# Reshaping a minibinder against ribosome-binding factor A

The starting design was an 83-residue helical minibinder that rested its third and fourth helices against the target, ribosome-binding factor A. None of the binders described here was made or tested, and all structures and binding effects are predictions.

Target sequence: MSKKRSSPNRNVQIADQIQRDLSELIMREVKDPRIGIVTIQSVELTPDYAHAKVYFTALTGNPADTQEALNHAAGHLHNLLFKRLHIHTVPTLHFHYDQTIEKAVAMSRLIDEANATRAKDD

Starting binder sequence: SLFSEDFRNALRIMRDIAKDPGASKRELEAAAREARRIIRKYGPNSPEGSIAMNFLQWVEFTGGKDERKRKLLLKLLEKLLAQ

Predicted structure:
Amino acid sequence: MSKKRSSPNRNVQIADQIQRDLSELIMREVKDPRIGIVTIQSVELTPDYAHAKVYFTALTGNPADTQEALNHAAGHLHNLLFKRLHIHTVPTLHFHYDQTIEKAVAMSRLIDEANATRAKDD
Amino acid sequence: SLFSEDFRNALRIMRDIAKDPGASKRELEAAAREARRIIRKYGPNSPEGSIAMNFLQWVEFTGGKDERKRKLLLKLLEKLLAQ
Repeated sequence: MSKKRSSPNRNVQIADQIQRDLSELIMREVKDPRIGIVTIQSVELTPDYAHAKVYFTALTGNPADTQEALNHAAGHLHNLLFKRLHIHTVPTLHFHYDQTIEKAVAMSRLIDEANATRAKDD
Repeated sequence: SLFSEDFRNALRIMRDIAKDPGASKRELEAAAREARRIIRKYGPNSPEGSIAMNFLQWVEFTGGKDERKRKLLLKLLEKLLAQ
């Protein structure tokens, strides 16, 4: 069967749009002081588009507190997202701190430090 | 350092604007152009692009007038430049 009812390209397009819209909505609409400067890194949609796993990094503040605050705001953000996206089903939002990117950044810094300070002076 | 000199120059531009709560619309727009350049060059999901995107969004969505976000951006930008 060459026809698919939900193609990977549509999933990617919707996920990208959600990432962009959430970045704006969080900047403009969320006033919770536990939420500082956050970056929406990626969005993973379930195949039925019912749920969106939203990976973020926190550029400021405590990641655990930020995750709790974002998930507390998820219903509000979902309603705002529904108004912006002209699709029949807007996924429920589940925010997760992205440790994969943090680990990759930490590993890159360790490698850079080793190269720059070979023989370690401390 | 962690970041290229090209990005560090952009950080200085964004920091100078975030440091000035009275920055003019023209100054905000000039810094926003620099932020867009960084996003194009490094990609929106890179560390560089993520920082620039947050600055750009503060300018575009709040007109540079959200004081809480300005102070947070300033603190972040100064910390990055100290590295």

On binder helix 3, Ser50 lay against target Thr39, in a strand. Binder Asn54 touched target Ile37 and hydrogen-bonded to the target's Thr39 and Val38 backbone. Farther along, binder Phe61 leaned on a target helix at Glu24, Met27 and Arg28, and Asp66, in the binder's next loop, formed a salt bridge with target Lys31.

On binder helix 4, Arg68 hydrogen-bonded to the backbone of target Ile35, and Lys69 met target Met27. The binder's Leu72 covered target Gly36 and Ile37, its Leu73 also touched Ile37, and its Leu76 reached target Leu59.

Each step mutated the best binder so far, called the parent, and was compared with it.

## The target's loops and strand

In step 1, introducing arginine 68 to glutamate and leucine 76 to phenylalanine left predicted binding about steady. Binder Glu68, whose side chain cannot donate a hydrogen bond as arginine does, lost the link to the target's Ile35 backbone. The larger Phe76 kept target Leu59 and added Ile37 and Thr60. A gain may have offset a loss, or neither may have mattered much. The parent stayed.

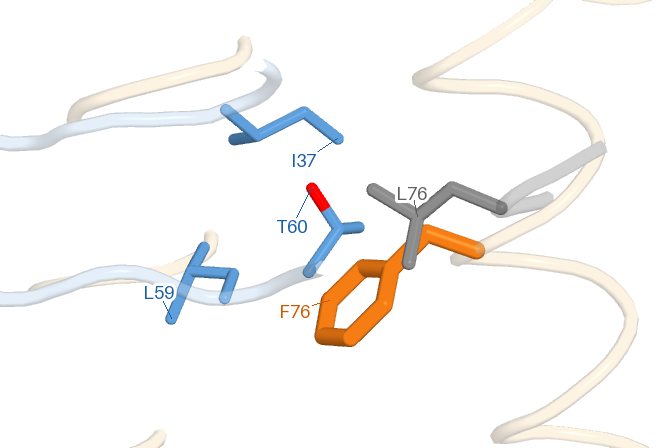
Leucine 76 to phenylalanine is shown with the old side chain gray, the new one orange, and target Ile37, Leu59 and Thr60 blue. Only one of the repeated predictions is pictured each time, with dashes for its possible hydrogen bonds; some don't hold up in repeat predictions, and the text doesn't count them.

In step 2, the variant with serine 50 to valine and lysine 75 to aspartate was predicted to engage the target more strongly. Binder position 50 traded target Thr39 for Leu59 and Lys103, and the backbone of binder Phe61 gained a hydrogen bond to target Arg28. Position 75 had no lasting contact in either form. Nonpolar valine meeting a leucine seemed the likelier cause, although the mutations were not separated. Both were carried forward.

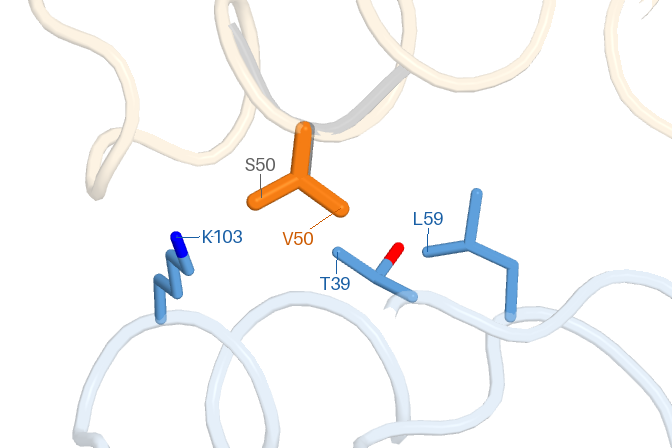
Serine 50 to valine is shown near target Thr39, Leu59 and Lys103, with the old binder overlaid on the new pose.

## Helix 3 and the loop before it

Step 3 changed asparagine 54 to tyrosine and phenylalanine 61 to aspartate, and the modelled hold on the target became far looser. In the parent, Asn54 touched target Ile37 and Leu59 and bonded to Thr39, while Phe61 spread over target Ser23, Glu24, Met27 and Arg28. The variant could not be placed reliably. Tyrosine may have been too bulky, and aspartate would have replaced a broad ring with a negative charge near target Glu24. Neither was kept.

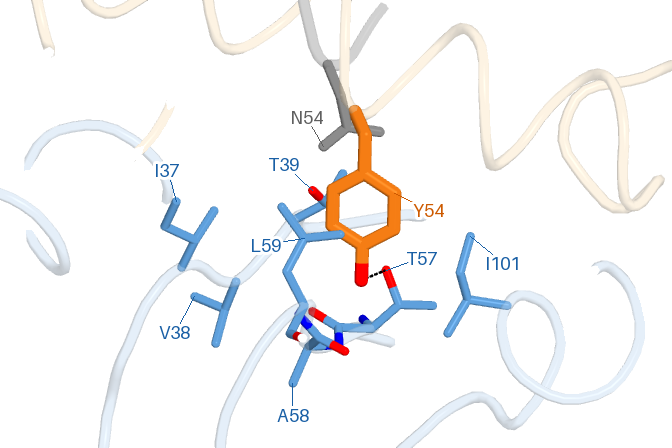
Asparagine 54 to tyrosine is shown among target residues including Ile37, Thr39 and Leu59.

Under step 4's asparagine 45 to tyrosine and serine 46 to tryptophan, computed affinity went down. Binder Asn45 had hydrogen-bonded to target Lys103, whereas Tyr45 lay against target Ile101. Binder Ser46 had grazed that lysine, but Trp46 found no regular partner, and binder Phe61 stopped packing against target Arg28. The added aromatic bulk apparently failed to repay these losses, and the parent stood.

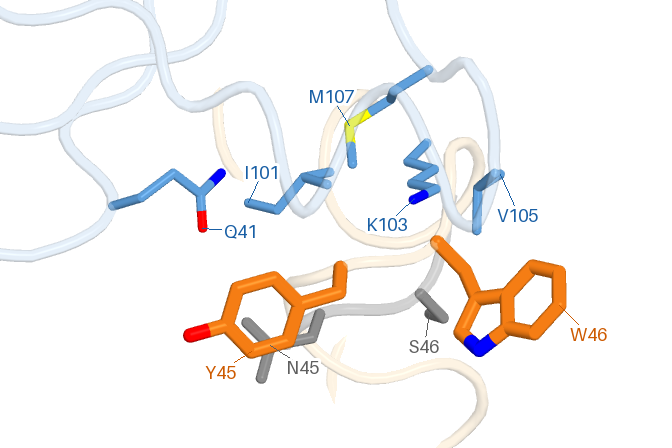
Asparagine 45 to tyrosine and serine 46 to tryptophan are shown near target Ile101, Lys103 and Val105.

In step 5, tryptophan 58 to phenylalanine with phenylalanine 61 to tyrosine was expected to leave affinity roughly intact. The smaller ring at binder position 58 only brushed target Met27. Binder Tyr61 lost its backbone hydrogen bond to target Arg28 but covered the same patch as phenylalanine, suggesting that either ring could serve. The parent was retained.

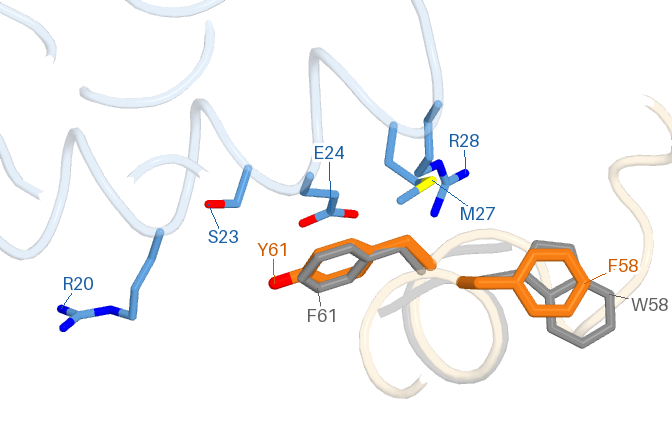
Phenylalanine 61 to tyrosine and tryptophan 58 to phenylalanine are shown beside target Ser23, Glu24, Met27 and Arg28.

When step 6 introduced methionine 53 to arginine, predicted binding became far tighter. Methionine had made no consistent contact. Binder Arg53 lay along target Thr39 and hydrogen-bonded to the target's Ile40 backbone and Gln41. The pose shifted, and binder Gln57 bonded to the backbone of target Val38. Arginine's long stem and hydrogen-donating tip probably suited the strand's accessible polar groups. Made alone, this mutation could take the credit, and it joined the parent.

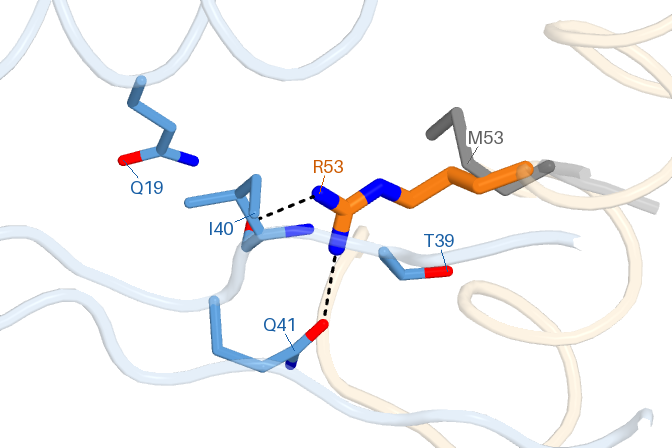
Methionine 53 to arginine is shown with target Gln19, Thr39, Ile40 and Gln41.

In step 7, with asparagine 54 to alanine and lysine 79 to glutamate, modelled engagement of the target intensified. Binder Ala54 gave up the hydrogen bond to target Thr39 and only skimmed the surface. Binder Lys79 had lacked a partner, but Glu79 formed a salt bridge with target Arg109. Binder Val50 also gained target Thr57, and binder Leu72 recovered a contact with target Ile37 lost in step 6. The charge pairing, a closer fit around alanine, or both may have helped. Both mutations were carried forward.

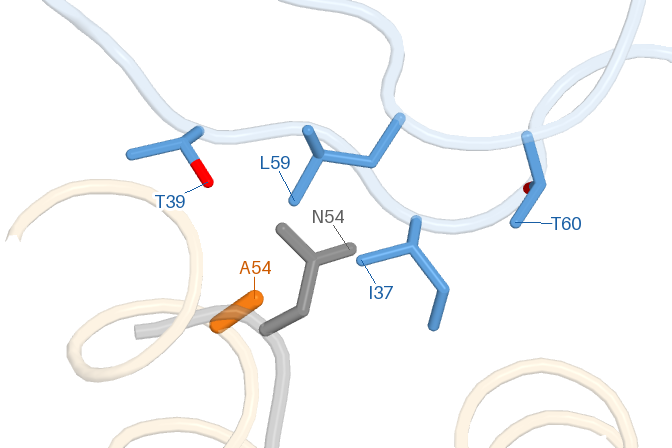
Asparagine 54 to alanine is shown with target Ile37, Thr39, Leu59 and Thr60.

## Helix 4 against the target's Gly36 loop

Step 8 changed tyrosine 42 to phenylalanine and leucine 72 to proline, and the predicted hold was far looser. Binder position 42 had no stable contact before or after. Pro72 kept target Ile37 but lost Gly36. The hydrogen bonds from binder Arg68 to the target's Ile35 backbone and from binder Lys69 to its Met27 backbone disappeared, with Lys69 turning to the target's Ile35 and Gly36. Proline lacks the amide hydrogen that a helix uses, so it may have distorted helix 4. The variant was dropped.

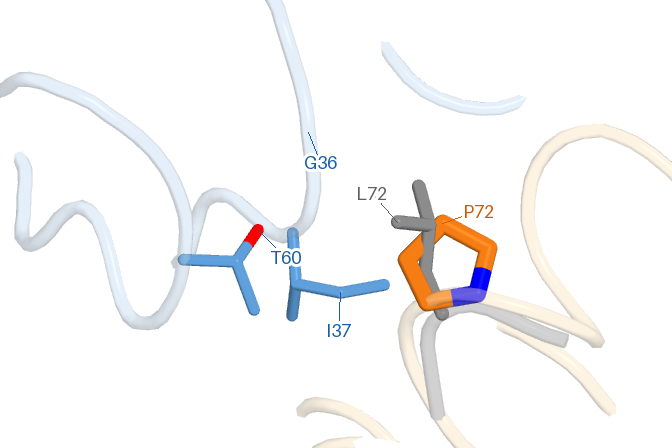
Leucine 72 to proline in step 8 is shown with target Gly36, Ile37 and Thr60.

Under asparagine 45 to valine and leucine 72 to proline in step 9, computed affinity fell steeply. Binder position 45 grazed target Gln41 and Ile101 either way. Pro72 left target Gly36 and Ile37 for Thr60, and the same bonds from binder Arg68 and Lys69 vanished, again casting suspicion on proline. The parent stayed.

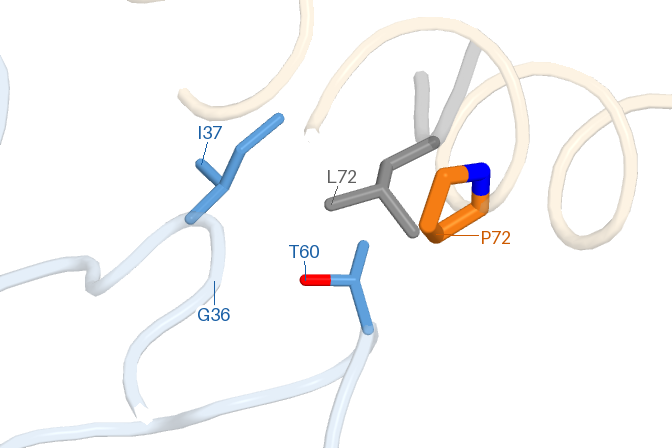
Leucine 72 to proline in step 9 is shown near target Gly36, Ile37 and Thr60.

In step 10, leucine 72 to proline alone was expected to lower affinity greatly. Contact with target Gly36 was lost again, along with the original bonds from binder Arg68 and Lys69. Proline was therefore sufficient for the damage, and it was rejected.

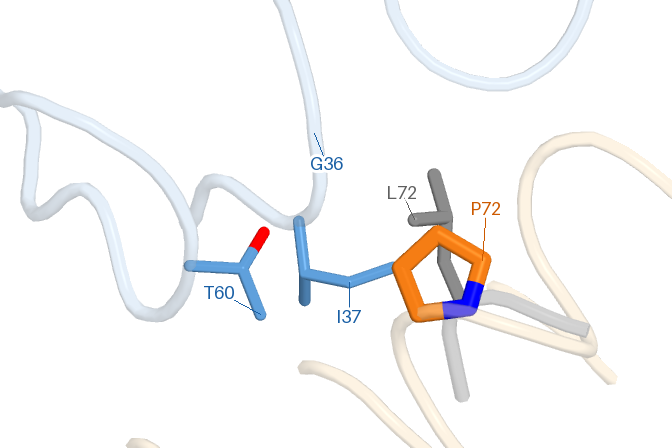
Leucine 72 to proline alone is shown with target Gly36, Ile37 and Thr60.

Introducing asparagine 45 to glutamine and leucine 72 to tryptophan in step 11 gave far looser predicted binding. Binder Gln45 gained a hydrogen bond to the target's Gln41 backbone, and Trp72 added target Ile35 to leucine's contacts. Yet binder Lys69 lost its bond to the target's Met27 backbone. Glutamine's share was unknown, but position 72 plausibly needed leucine's size as well as an intact helix. Neither mutation was kept.

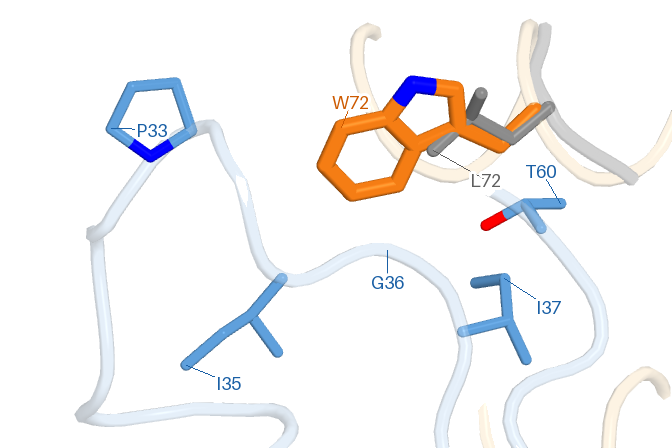
Leucine 72 to tryptophan is shown beside target residues including Ile35, Gly36 and Ile37.

In step 12, with tryptophan 58 to phenylalanine and leucine 72 to proline, modelled engagement waned sharply. Either ring at binder position 58 merely brushed target Met27. Pro72 made only glancing contact with target Ile37 and Thr60, and binder Arg68 and Lys69 again lost their original bonds. The parent stood.

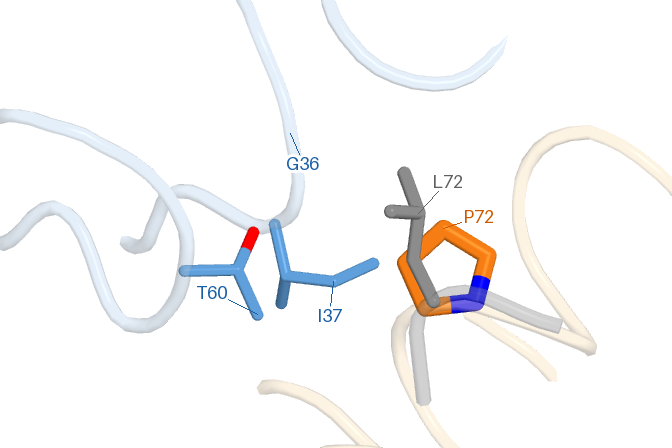
Leucine 72 to proline in step 12 is shown beside target Gly36, Ile37 and Thr60.

Step 13 changed leucine 28 to lysine and leucine 72 to proline, and the computed hold was much looser. Binder position 28 had no steady partner in either form, while Pro72 kept only target Ile37 and the same hydrogen bonds broke. Proline alone could account for this, and the variant was set aside.

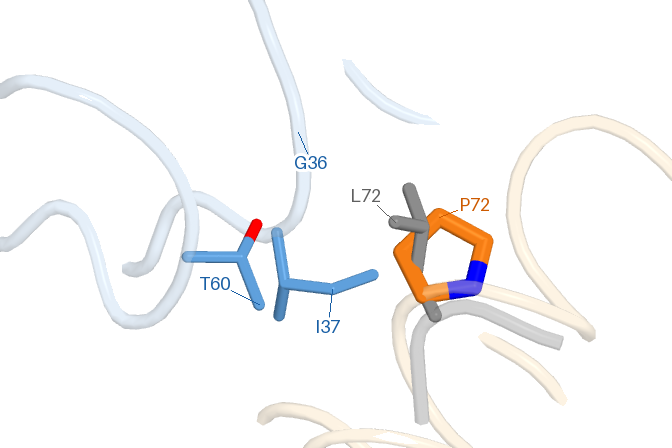
Leucine 72 to proline in step 13 is shown with target Gly36, Ile37 and Thr60.

## Helix 2 and the strand-facing side of helix 3

Under tyrosine 42 to phenylalanine in step 14, predicted affinity held about steady. Neither residue engaged the target, so the hydroxyl seemed dispensable, which supported blaming proline in step 8. The parent was unchanged.

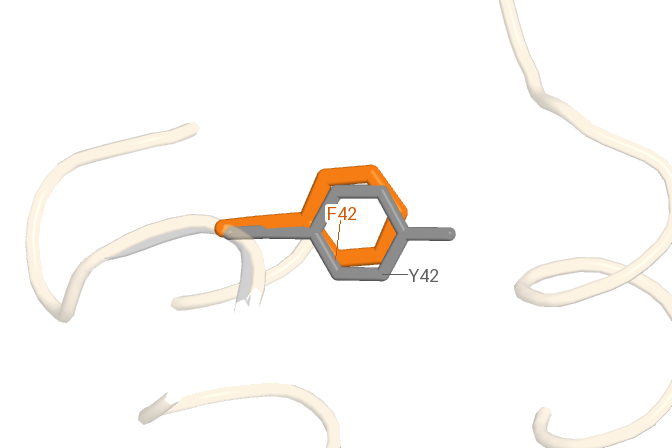
Tyrosine 42 to phenylalanine is shown with no target residue near enough to draw.

In step 15, valine 50 to isoleucine with alanine 54 to asparagine was expected to lower affinity greatly. Binder Ile50 kept target Leu59 and Ile101 but lost Thr39 and Thr57. Binder Asn54 regained its bond to target Thr39, yet the pose shifted, binder Arg53 came off that threonine, and binder Lys69 lost its bond to target Met27. Extra bulk at either position may have pushed the helix out of place. Neither mutation was kept.

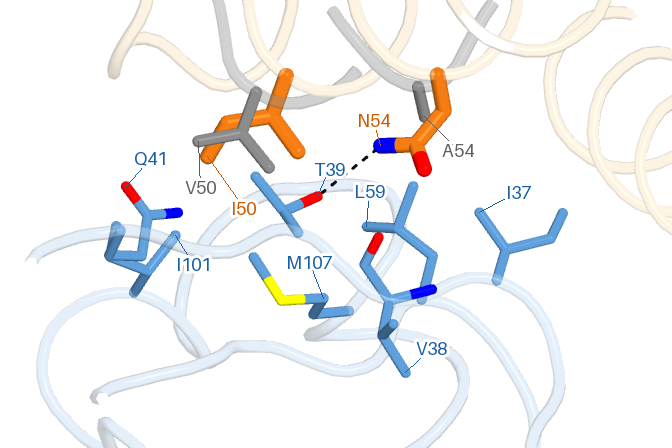
Valine 50 to isoleucine and alanine 54 to asparagine are shown near target Ile37, Thr39, Leu59 and Ile101.

## The binder's tail and the target's Arg109 helix

Introducing glutamine 83 to tryptophan in step 16 left predicted binding about the same. Binder Gln83 had no settled contact, whereas Trp83 lay against target Val105 and Arg109. Packing at a possibly mobile chain end may have been worth little, and the parent stayed.

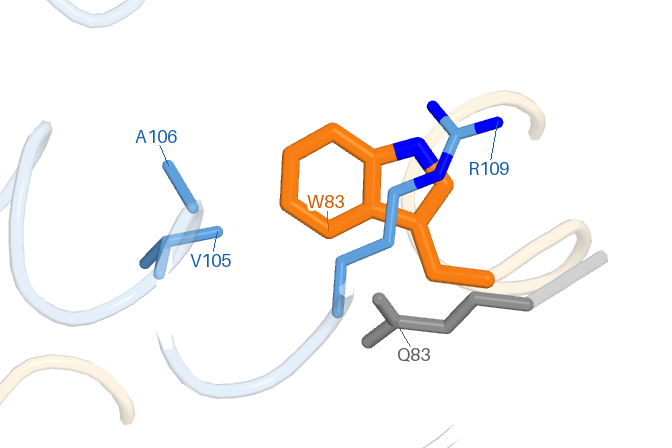
Glutamine 83 to tryptophan is shown with target Val105, Ala106 and Arg109.

In step 17, with alanine 18 to valine and glutamine 83 to methionine, modelled engagement persisted largely unchanged. Binder position 18 remained uninvolved, and Met83 reached target Val105 and Ser108. New contacts at the tail again brought no evident benefit, and neither mutation was adopted.

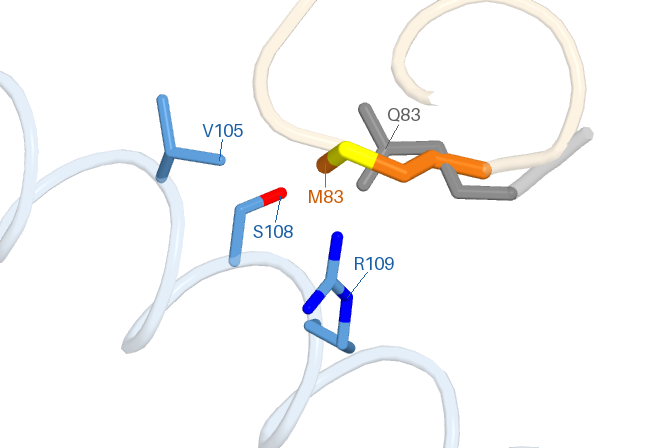
Glutamine 83 to methionine is shown with target Val105, Ser108 and Arg109.

## The whole interface

The best design was the parent established in step 7. It carried serine 50 to valine, methionine 53 to arginine, asparagine 54 to alanine, lysine 75 to aspartate and lysine 79 to glutamate. It was predicted to bind far better than the start, with a confidently modelled interface.

Final binder sequence: SLFSEDFRNALRIMRDIAKDPGASKRELEAAAREARRIIRKYGPNSPEGVIARAFLQWVEFTGGKDERKRKLLLDLLEELLAQ

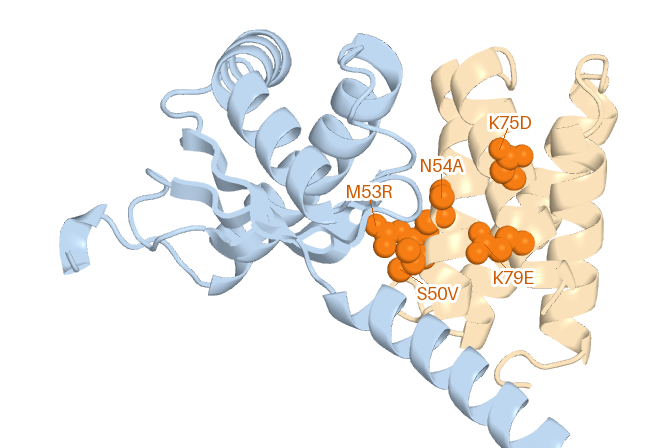
The final complex is shown with the target pale blue, the binder pale orange, and side chains that differ from the start as orange spheres.

On binder helix 3, the predictions most clearly favored arginine at 53, reaching the target's Thr39 and Ile40 backbone. They also favored compact nonpolar residues at 50 and 54, and an aromatic ring at 61 over the target's Met27 helix, although that evidence came from paired mutations.

On binder helix 4, they favored leucine at 72 against target Gly36 and Ile37, with binder Arg68 and Lys69 bonded to the target backbone. The binder's Leu73 and Leu76 completed the nonpolar face, and glutamate at 79, part of a favorable pair, complemented target Arg109.

The predictions argued firmly against proline at binder position 72. They also disfavored combinations that put tryptophan there, enlarged Val50 and Ala54, paired tyrosine at 54 with aspartate at 61, or placed aromatics at 45 and 46. Added contacts tended to pay only when the existing ones along helices 3 and 4 largely survived.